Client: What is the starting design, and how does it sit on its target?

Consultant: It is a nanobody against a Bacillaceae dTTP/UTP pyrophosphatase. Every structure and binding outcome here is a computer prediction, with nothing measured.

Client: These are the sequences, with residues numbered sequentially rather than by an antibody scheme.

Target: MTQLILASSSPRRRDLLEQVNISYETRKQHVDESKMTCRSPRAYVQALAELKARSVPFSVDNEVIISADTVVSFEEQVLGKPKSRKEAFDMLSMLSGNIHKVYTGVTIRSAEQETSFVEKTTVEFWPLTKDEINEYLDSEEPYDKAGAYGIQSSGAIFVKEIKGDYYNVVGLPLSRVVRSLRSYGIFPNLSQPEHKVTGN

Starting nanobody: QVQLVESGGGLVQPGGSLRLSCVDSRSIFQFGTMNWYRQAPGKERELVAALSSDGTTKYADSVKGRFTISRDNAKNTVYLQMRDLKPEDTAVYYCNLDFPWFLFGDPWGQGTQVTVSS

Predicted starting complex, target first:
């Protein structure tokens, strides 16, 4: 009866919800992110997730809207996506052998209530050689990702250690989200045998 | 967040020289573009010189050939060497470290005053 609406265009967030058999529909959200004036990565990502969730109107009774936003942070600076190979090289060189943080802000709201939180994961990179970085940058993966890497694919080889939720780095702190959705009456579809979400 | 600290300004006669310094203690210093801006009374802040992380320089036409930007990565310091100073160079000079991939820039510091008069 309750319908989950994902207010995100991220394919990775869709994949994560499907991984745990949560039914959802997507809905477009229209926000002007340039209006964000946050002083910290945590506050920025929280405010952005809240703005995105609140921008999506309810269309029928008993809808629950979830939005999320993910940033990569180094020394309290928020990293964007690289606009060139040189920017990607410089980003990865900066992260090489260092610890950075990934923050995901999540906002869940219904007509009756709203929940907002931020999940932090710490990620440490191996020291990277210039050859390693250049080989990775020959792929298409770096250029649509904050911090110029993705942990699920080829970028996995850069990671020495994480502290916290791995799925948070992918784009959604999945277990915490699942637990938060319980108070909205949304559960994994584990009671229906052999069902799979198709159409990736 | 640590601000860049400008120094080296002062009063100088026309034709004189000054060397401005800008120090940043952050580990990210070497990856940024270092800029010098100036703002004369009642005017907009204008870019004077830029030094990219790859060593590329850019200068405003009004200072070309007279000003030189350089950096010392070991000291986390950028310099603006100003020669043949003119009264129109009178302004507060600000440095700024810019990273195109960071979403937010640093706040402006207090700057350092350069006054060129007899």
């Amino acid at each position: 009866m309750t319908q989950l609406i994902l207010a995100s265009s991220s394919p990775r967030r869709r994949d994560l919800l499907e991984q745990v058999n949560i039914s959802y529909e997507t809905r477009k959200q229209h926000v002007d992110e340039s209006k964000m004036t946050c002083r910290s990565p945590r506050a920025y990502v929280q405010a952005l997730a809240e703005l995105k969730a609140r921008s999506v109107p309810f269309s029928v009774d008993n809808e629950v809207i979830i939005s999320a936003d993910t940033v990569v942070s180094f020394e309290e600076q928020v990293l964007g996506k690289p606009k060139s190979r040189k920017e990607a090289f410089d980003m990865l060189s900066m992260l090489s052998g260092n610890i950075h943080k990934v923050y995901t802000g999540v906002t869940i709201r219904s007509a009756e209530q709203e929940t907002s939180f931020v999940e932090k994961t710490t990620v440490e990179f191996w020291p990277l050689t210039k050859d390693e970085i250049n080989e990775y940058l020959d792929s298409e993966e770096p250029y649509d990702k904050a911090g110029a890497y993705g942990i699920q694919s080829s970028g996995a080889i850069f990671v020495k250690e994480i502290k916290g939720d791995y799925y948070n780095v992918v784009g959604l702190p999945l277990s915490r989200v699942v637990r938060s959705l319980r108070s909205y009456g949304i559960f994994p579809n584990l009671s229906q045998p052999e069902h799979k979400v198709t159409g990736n | 967040q640590v601000q860049l600290v400008e120094s080296g300004g002062g009063l100088v006669q026309p034709g004189g020289s000054l060397r401005l310094s800008c120090v940043d203690s952050r580990s990210i210093f070497q990856f940024g573009t270092m800029n010098w801006y100036r703002q004369a009374p009642g005017k907009e802040r204008e870019l004077v010189a830029a030094l990219s992380s790859d060593g590329t320089t850019k200068y405003a036409d009004s200072v070309k050939g007279r000003f030189t930007i350089s950096r010392d990565n070991a000291k986390n310091t950028v310099y603006l060497q100003m020669r043949d100073l003119k009264p129109e160079d009178t302004a507060v000079y600000y440095c700024n470290l810019d990273f195109p991939w960071f979403l937010f820039g640093d706040p402006w510091g207090q700057g350092t005053q350069v006054t060129v008069s007899s």

Consultant: The binder's CDR3 loop lies along a target strand, making backbone hydrogen bonds from Trp101 to the target's Gly80 and from Leu103 to its Val78. CDR1 rests against the target's Phe74, Ser93 and Met94, while Ser53 in CDR2 hydrogen-bonds to the target's Lys86. Each trial alters the parent, meaning the best design so far.

Client: The first trial puts methionine in place of Leu103, leucine in place of Phe104 and asparagine in place of Asp106.

Consultant: Leu103 and Phe104 both lie against the target's Tyr44 and Val78, while Asp106 grazes its Gln77. The result is a better predicted binder and becomes the parent. Met103 keeps the backbone bond and touches the target's Gly80, Leu104 additionally reaches its Ser40 and Pro41, and Asn106 makes no steady contact. The binder's Arg26 gains a salt bridge to the target's Glu75, and Gly105 a backbone bond to its Gln77. Aliphatic side chains may settle better here, though no single replacement can be credited.

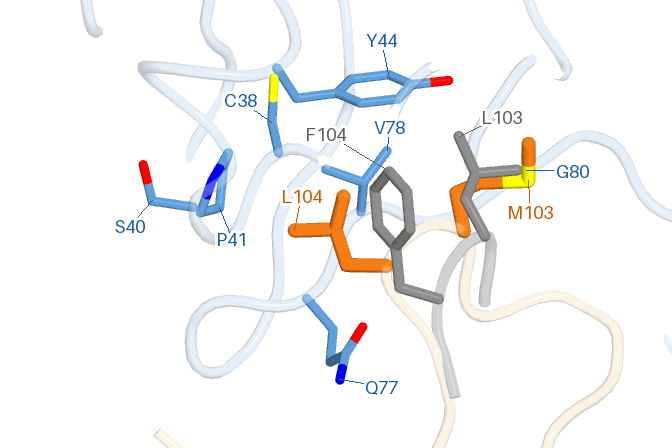
Leucine in place of Phe104 and methionine in place of Leu103, with old side chains gray, new ones orange, and target residues including Tyr44 and Val78 blue. These views use one predicted model apiece and draw its polar contacts as dashes; the text goes by what most predictions agree on, which may be fewer bonds.

Client: What about tyrosine in place of Phe31, leucine in place of Phe102 and phenylalanine in place of Leu104?

Consultant: Phe31 covers the target's Ser93 and Met94, Phe102 its Gln77, Leu79 and Met94, and Leu104 the patch around its Tyr44. This is a poorer predicted binder. Tyr31 keeps only Met94, Leu102 keeps only Gln77, Phe104 trades Ser40 and Pro41 for the target's Arg39, and the Arg26 salt bridge disappears. Reduced hydrophobic cover is a plausible cause.

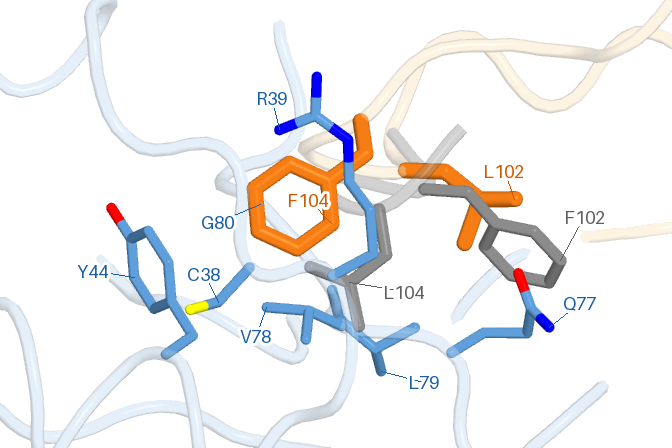
Phenylalanine in place of Leu104 and leucine in place of Phe102, near the target's Tyr44, Gln77 and Leu79.

Client: And threonine in place of Ser52, asparagine in place of Ser53 and lysine in place of Pro100?

Consultant: Ser52 has no steady contact, Ser53 hydrogen-bonds to the target's Lys86 and Asp90, and Pro100 brushes its Glu87. The variant is a poorer predicted binder. Its contacts are essentially unchanged and do not explain why.

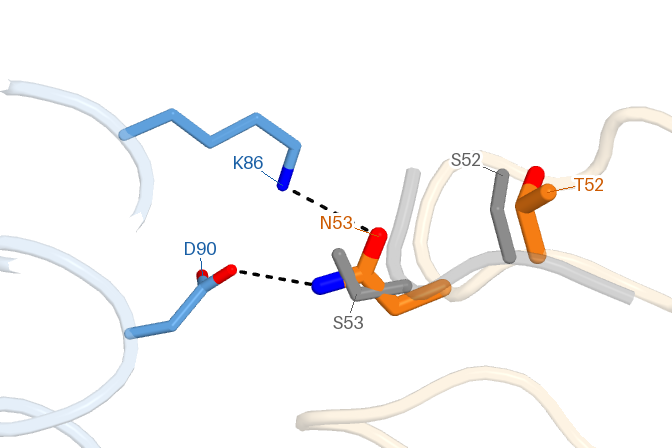
Asparagine in place of Ser53 and threonine in place of Ser52, with the target's Lys86 and Asp90.

Client: Next comes valine in place of Ile28 and serine in place of Phe29.

Consultant: Ile28 leans on the target's Met94, and Phe29 has no lasting contact. Together the replacements give a better predicted binder, the new parent. Val28 touches the target's Phe74 as well as Met94, Ser29 stays free, and Leu104 gains packing and a backbone bond with the target's Gln77. Smaller side chains may let CDR1 sit more snugly.

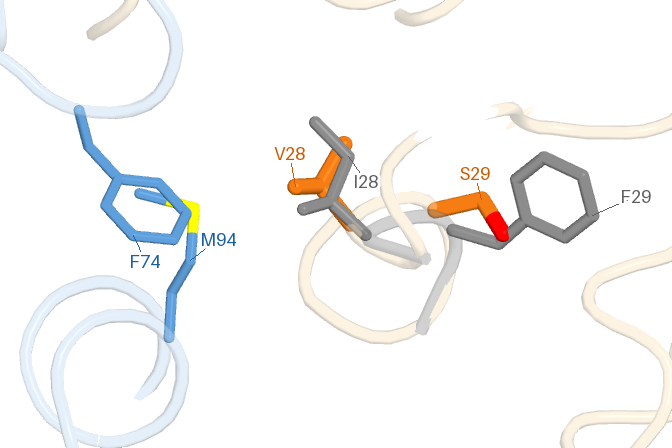
Valine in place of Ile28 and serine in place of Phe29, with the target's Phe74 and Met94.

Client: On this parent, how about threonine in place of Ser52, asparagine in place of Ser53 and lysine in place of Pro100?

Consultant: As before, Ser52 is free, Ser53 bonds to the target's Lys86 and Asp90, and Pro100 skims its Glu87. Here the design is a far poorer predicted binder, again with the same contacts. Perhaps proline's rigid ring helps shape CDR3.

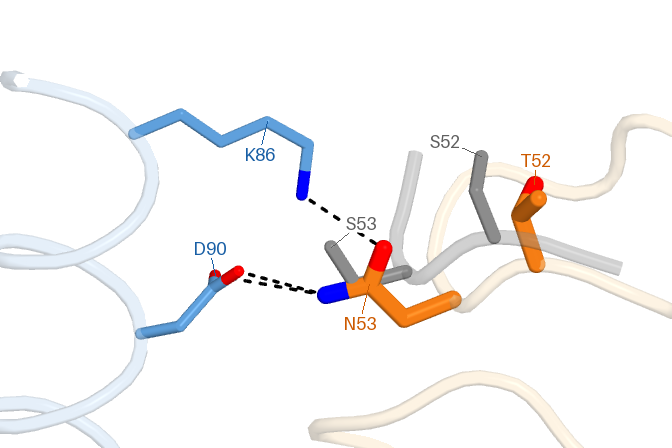
Asparagine in place of Ser53 and threonine in place of Ser52, beside the target's Lys86 and Asp90.

Client: What of aspartate in place of Phe31 and arginine in place of Leu104?

Consultant: Phe31 lies on the target's Ser93 and Met94, and Leu104 on its Ser40, Pro41, Tyr44, Gln77 and Val78. A far poorer predicted binder results, with no reliable placement on the target. Burying charges against largely nonpolar patches is probably costly.

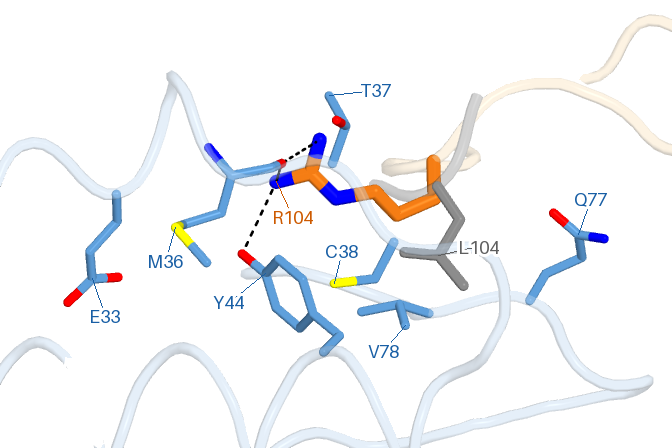
Arginine in place of Leu104, near the target's Tyr44, Gln77 and Val78.

Client: And glycine in place of each of Ser53, Asp54 and Leu104?

Consultant: Ser53 bonds to the target's Lys86 and Asp90, Asp54 rests against that lysine, and Leu104 fills the Tyr44 patch. This too is a far poorer predicted binder, and its position is uncertain. Glycine removes the side chains and likely loosens both loops.

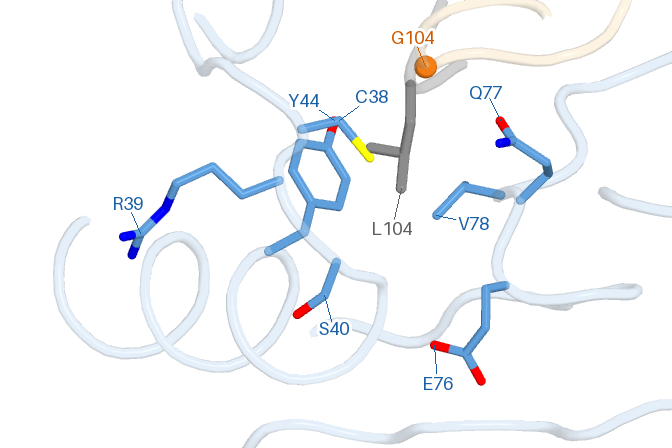
Glycine in place of Leu104, near the target's Ser40, Tyr44 and Val78.

Client: How does glutamate in place of Asp98 fare with lysine in place of Pro100?

Consultant: Asp98 makes no steady contact, and Pro100 only grazes the target's Glu87. The pair makes a poorer predicted binder. Glu98 stays free and Lys100 forms no salt bridge, although the binder's Gln1 gains a backbone bond to the target's Glu75. Suspicion again falls on losing the proline.

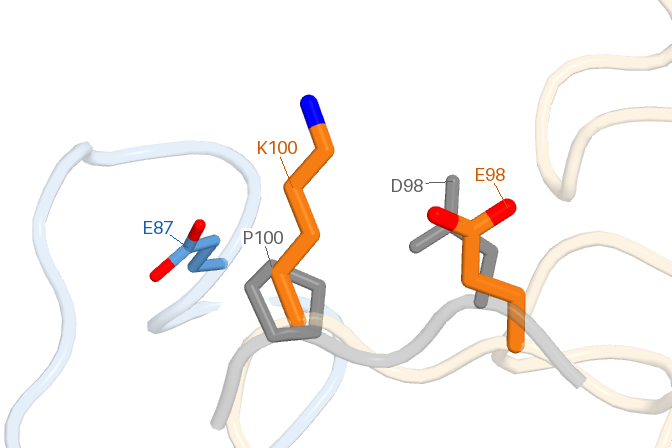
Lysine in place of Pro100 and glutamate in place of Asp98, with the target's Glu87.

Client: Now take glutamine in place of Phe31, glycine in place of Ser53 and phenylalanine in place of Leu104.

Consultant: The old residues meet the target around Met94, Lys86 and Tyr44, respectively. The outcome is a far poorer predicted binder that finds no convincing fit. The starting design accommodates Phe104, so losing the ring at 31 or the hydroxyl at 53 may matter more.

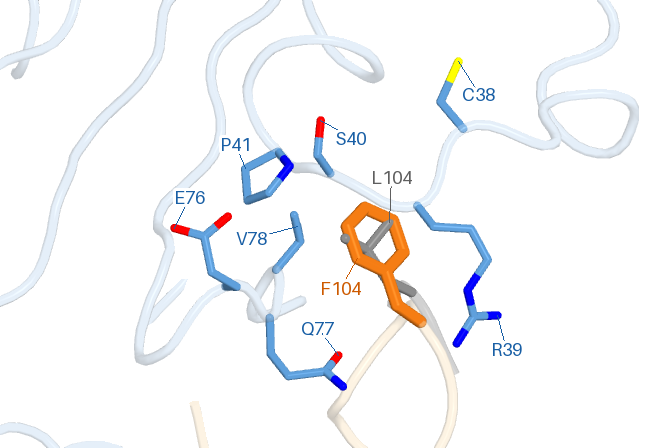
Phenylalanine in place of Leu104, near the target's Ser40, Pro41 and Val78.

Client: What about serine in place of Arg26 and asparagine in place of Ser53?

Consultant: Arg26 forms a salt bridge with the target's Glu75, and Ser53 bonds to its Lys86 and Asp90. This is about as good a predicted binder as the parent, which stays. Ser26 hydrogen-bonds to Glu75 and Asn53 keeps both partners, suggesting that neutral polar groups can serve at either position.

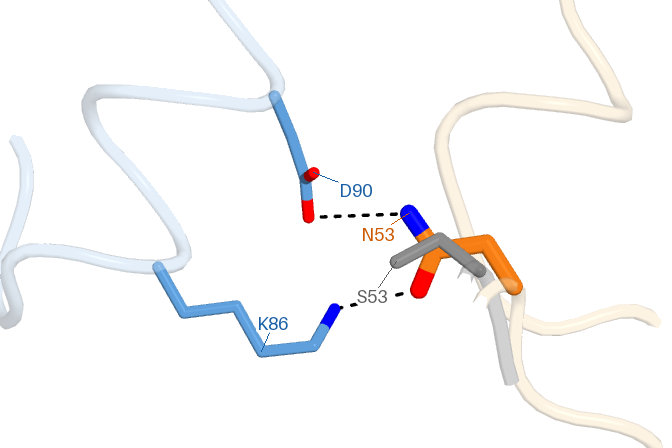
Asparagine in place of Ser53, with the target's Lys86 and Asp90.

Client: And isoleucine in place of Val28, asparagine in place of Thr56 and proline in place of Met103?

Consultant: Val28 touches the target's Phe74 and Met94, Thr56 is free, and Met103 pairs backbones with the target's Val78. It is a far poorer predicted binder, with no dependable binding arrangement. Proline lacks a backbone NH and may disrupt that pairing, whereas earlier parents tolerate Ile28.

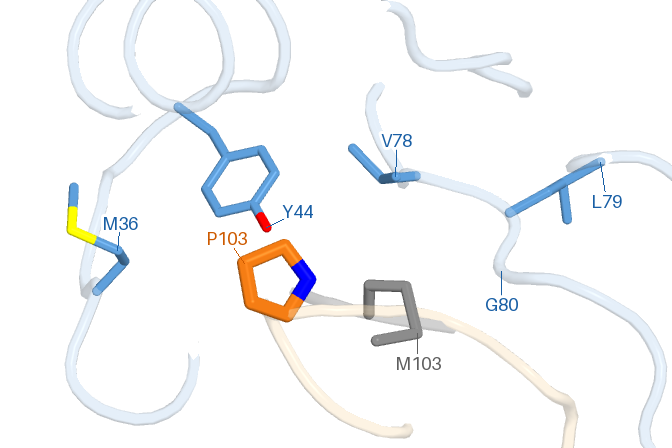
Proline in place of Met103, near the target's Val78, Leu79 and Gly80.

Client: Consider glutamine in place of Asp54, glutamate in place of Met103 and methionine in place of Leu104.

Consultant: Asp54 meets the target's Lys86, Met103 its Val78 and Gly80, and Leu104 the Tyr44 patch. These yield a far poorer predicted binder that cannot be placed with confidence. A charge against Val78 could be responsible, as could losing the acid beside Lys86.

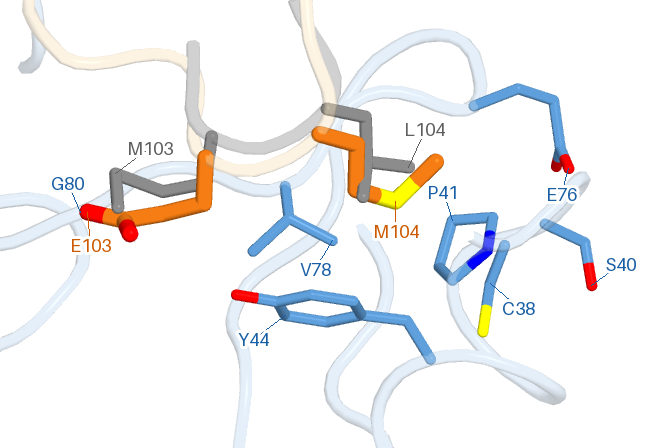
Methionine in place of Leu104 and glutamate in place of Met103, near the target's Tyr44, Val78 and Gly80.

Client: What happens with just asparagine in place of Ser53 and lysine in place of Pro100?

Consultant: Ser53 holds the target's Lys86 and Asp90, while Pro100 brushes its Glu87. The design is a far poorer predicted binder. Asn53 keeps only Asp90, and Lys100 gains nothing. Since Asn53 is tolerated alongside Ser26, lysine is the likelier cause.

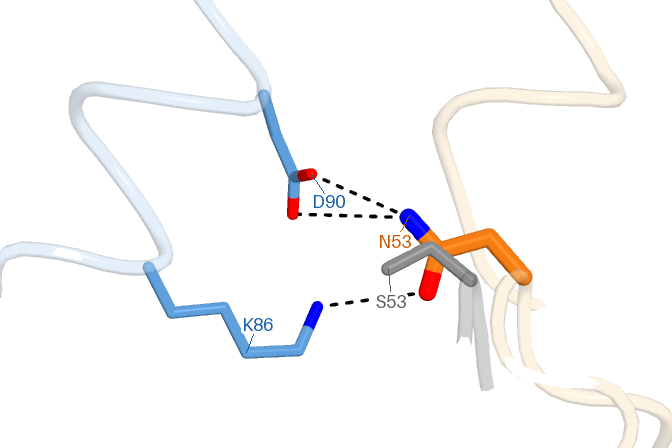
Asparagine in place of Ser53, near the target's Lys86 and Asp90.

Client: And serine in place of Phe31, leucine in place of Asp54 and asparagine in place of Leu104?

Consultant: Phe31 and Leu104 cover the target's Met94 and Tyr44 patches, and Asp54 adjoins its Lys86. This gives a far poorer predicted binder with no clear resting place. The chemistry is probably mismatched, with polar groups facing greasy surfaces and leucine facing a charge.

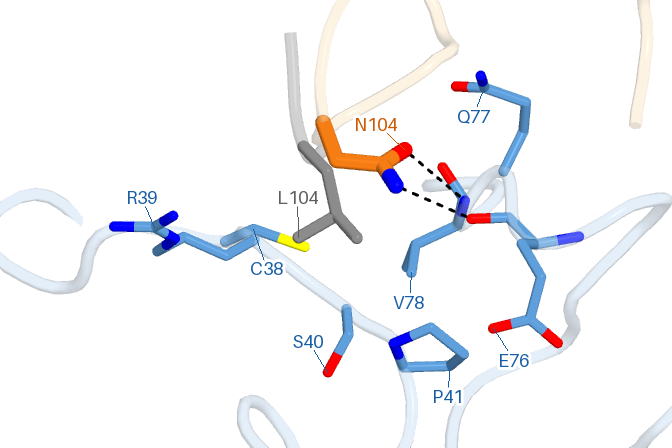
Asparagine in place of Leu104, near the target's Ser40, Pro41 and Val78.

Client: How about threonine in place of Ser52 and isoleucine in place of Thr56?

Consultant: Neither serine nor threonine steadily touches the target. The variant is neither a clearly better nor a clearly poorer predicted binder, so the parent stays. The new side chains also remain clear of the target, which probably explains the tolerance.

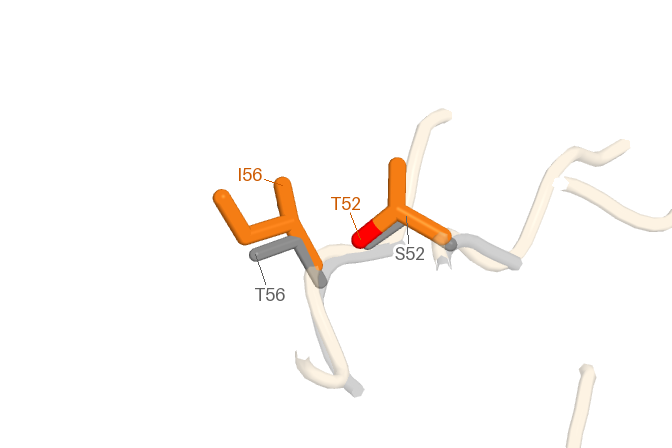
Threonine in place of Ser52 and isoleucine in place of Thr56, with no target residue close enough to draw.

Client: What about serine in place of Trp101, tyrosine in place of Phe102 and phenylalanine in place of Leu104?

Consultant: Trp101 spans the target's Leu79, Glu87, Asp90, Met91 and Met94. Phe102 shares Leu79 and Met94, and Leu104 occupies the Tyr44 patch. The combination is a far poorer predicted binder, its placement unresolved. Losing tryptophan's broad ring seems the likeliest cause, though it is not tested alone.

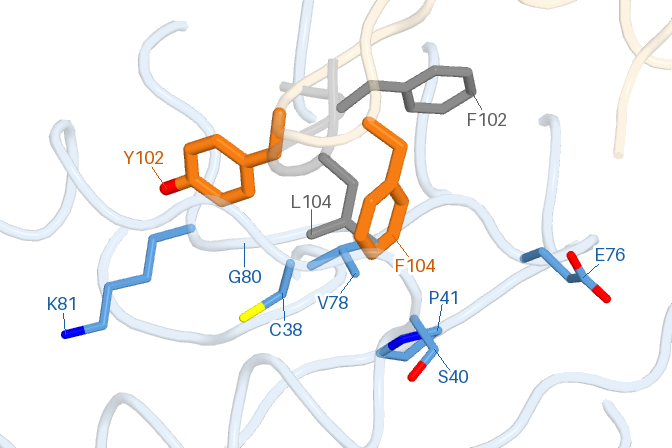
Phenylalanine in place of Leu104 and tyrosine in place of Phe102, near the target's Pro41, Val78 and Gly80.

Client: And tyrosine in place of Arg26, glutamate in place of Asp54 and valine in place of Phe102?

Consultant: Arg26 pairs with the target's Glu75, Asp54 touches its Lys86, and Phe102 covers its Gln77, Leu79 and Met94. That makes a far poorer predicted binder, lacking a trustworthy fit. Valine may be too short to cover that surface, as leucine appears to be.

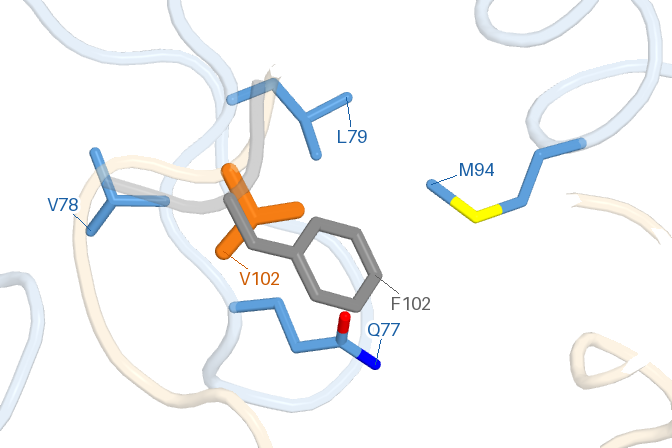
Valine in place of Phe102, near the target's Gln77, Leu79 and Met94.

Client: Which design is best overall?

Consultant: The parent from the fourth trial, carrying Val28, Ser29, Met103, Leu104 and Asn106. It is a far better predicted binder than the start, though confidence in its interface is only moderate.

Final nanobody: QVQLVESGGGLVQPGGSLRLSCVDSRSVSQFGTMNWYRQAPGKERELVAALSSDGTTKYADSVKGRFTISRDNAKNTVYLQMRDLKPEDTAVYYCNLDFPWFMLGNPWGQGTQVTVSS

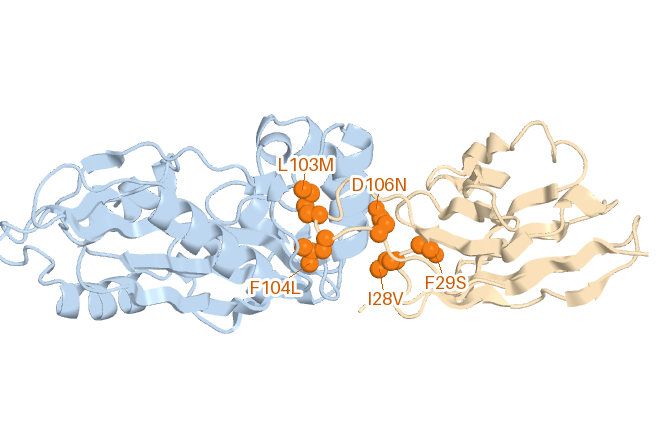
The final complex, with the target pale blue, the binder pale orange and side chains differing from the start as orange spheres.

Client: So what does this target want from a binder?

Consultant: The predictions favor a CDR3 whose backbone bonds to the target's Gln77, Val78 and Gly80. On the binder, they favor aromatic rings at 31, 101 and 102 around the target's Met94, a small hydrophobic residue at 28, methionine at 103 and leucine at 104 against the target's Tyr44 and Val78. At the rim, they favor hydrogen-bonding side chains at 26 and 53, facing the target's Glu75 and its Lys86 and Asp90, and keeping Asp54.

They disfavor lysine in place of Pro100, proline at 103, charged or small polar residues at the hydrophobic contacts, and smaller side chains at 101 or 102. Because the replacements all come in groups, each preference for an individual position remains an inference.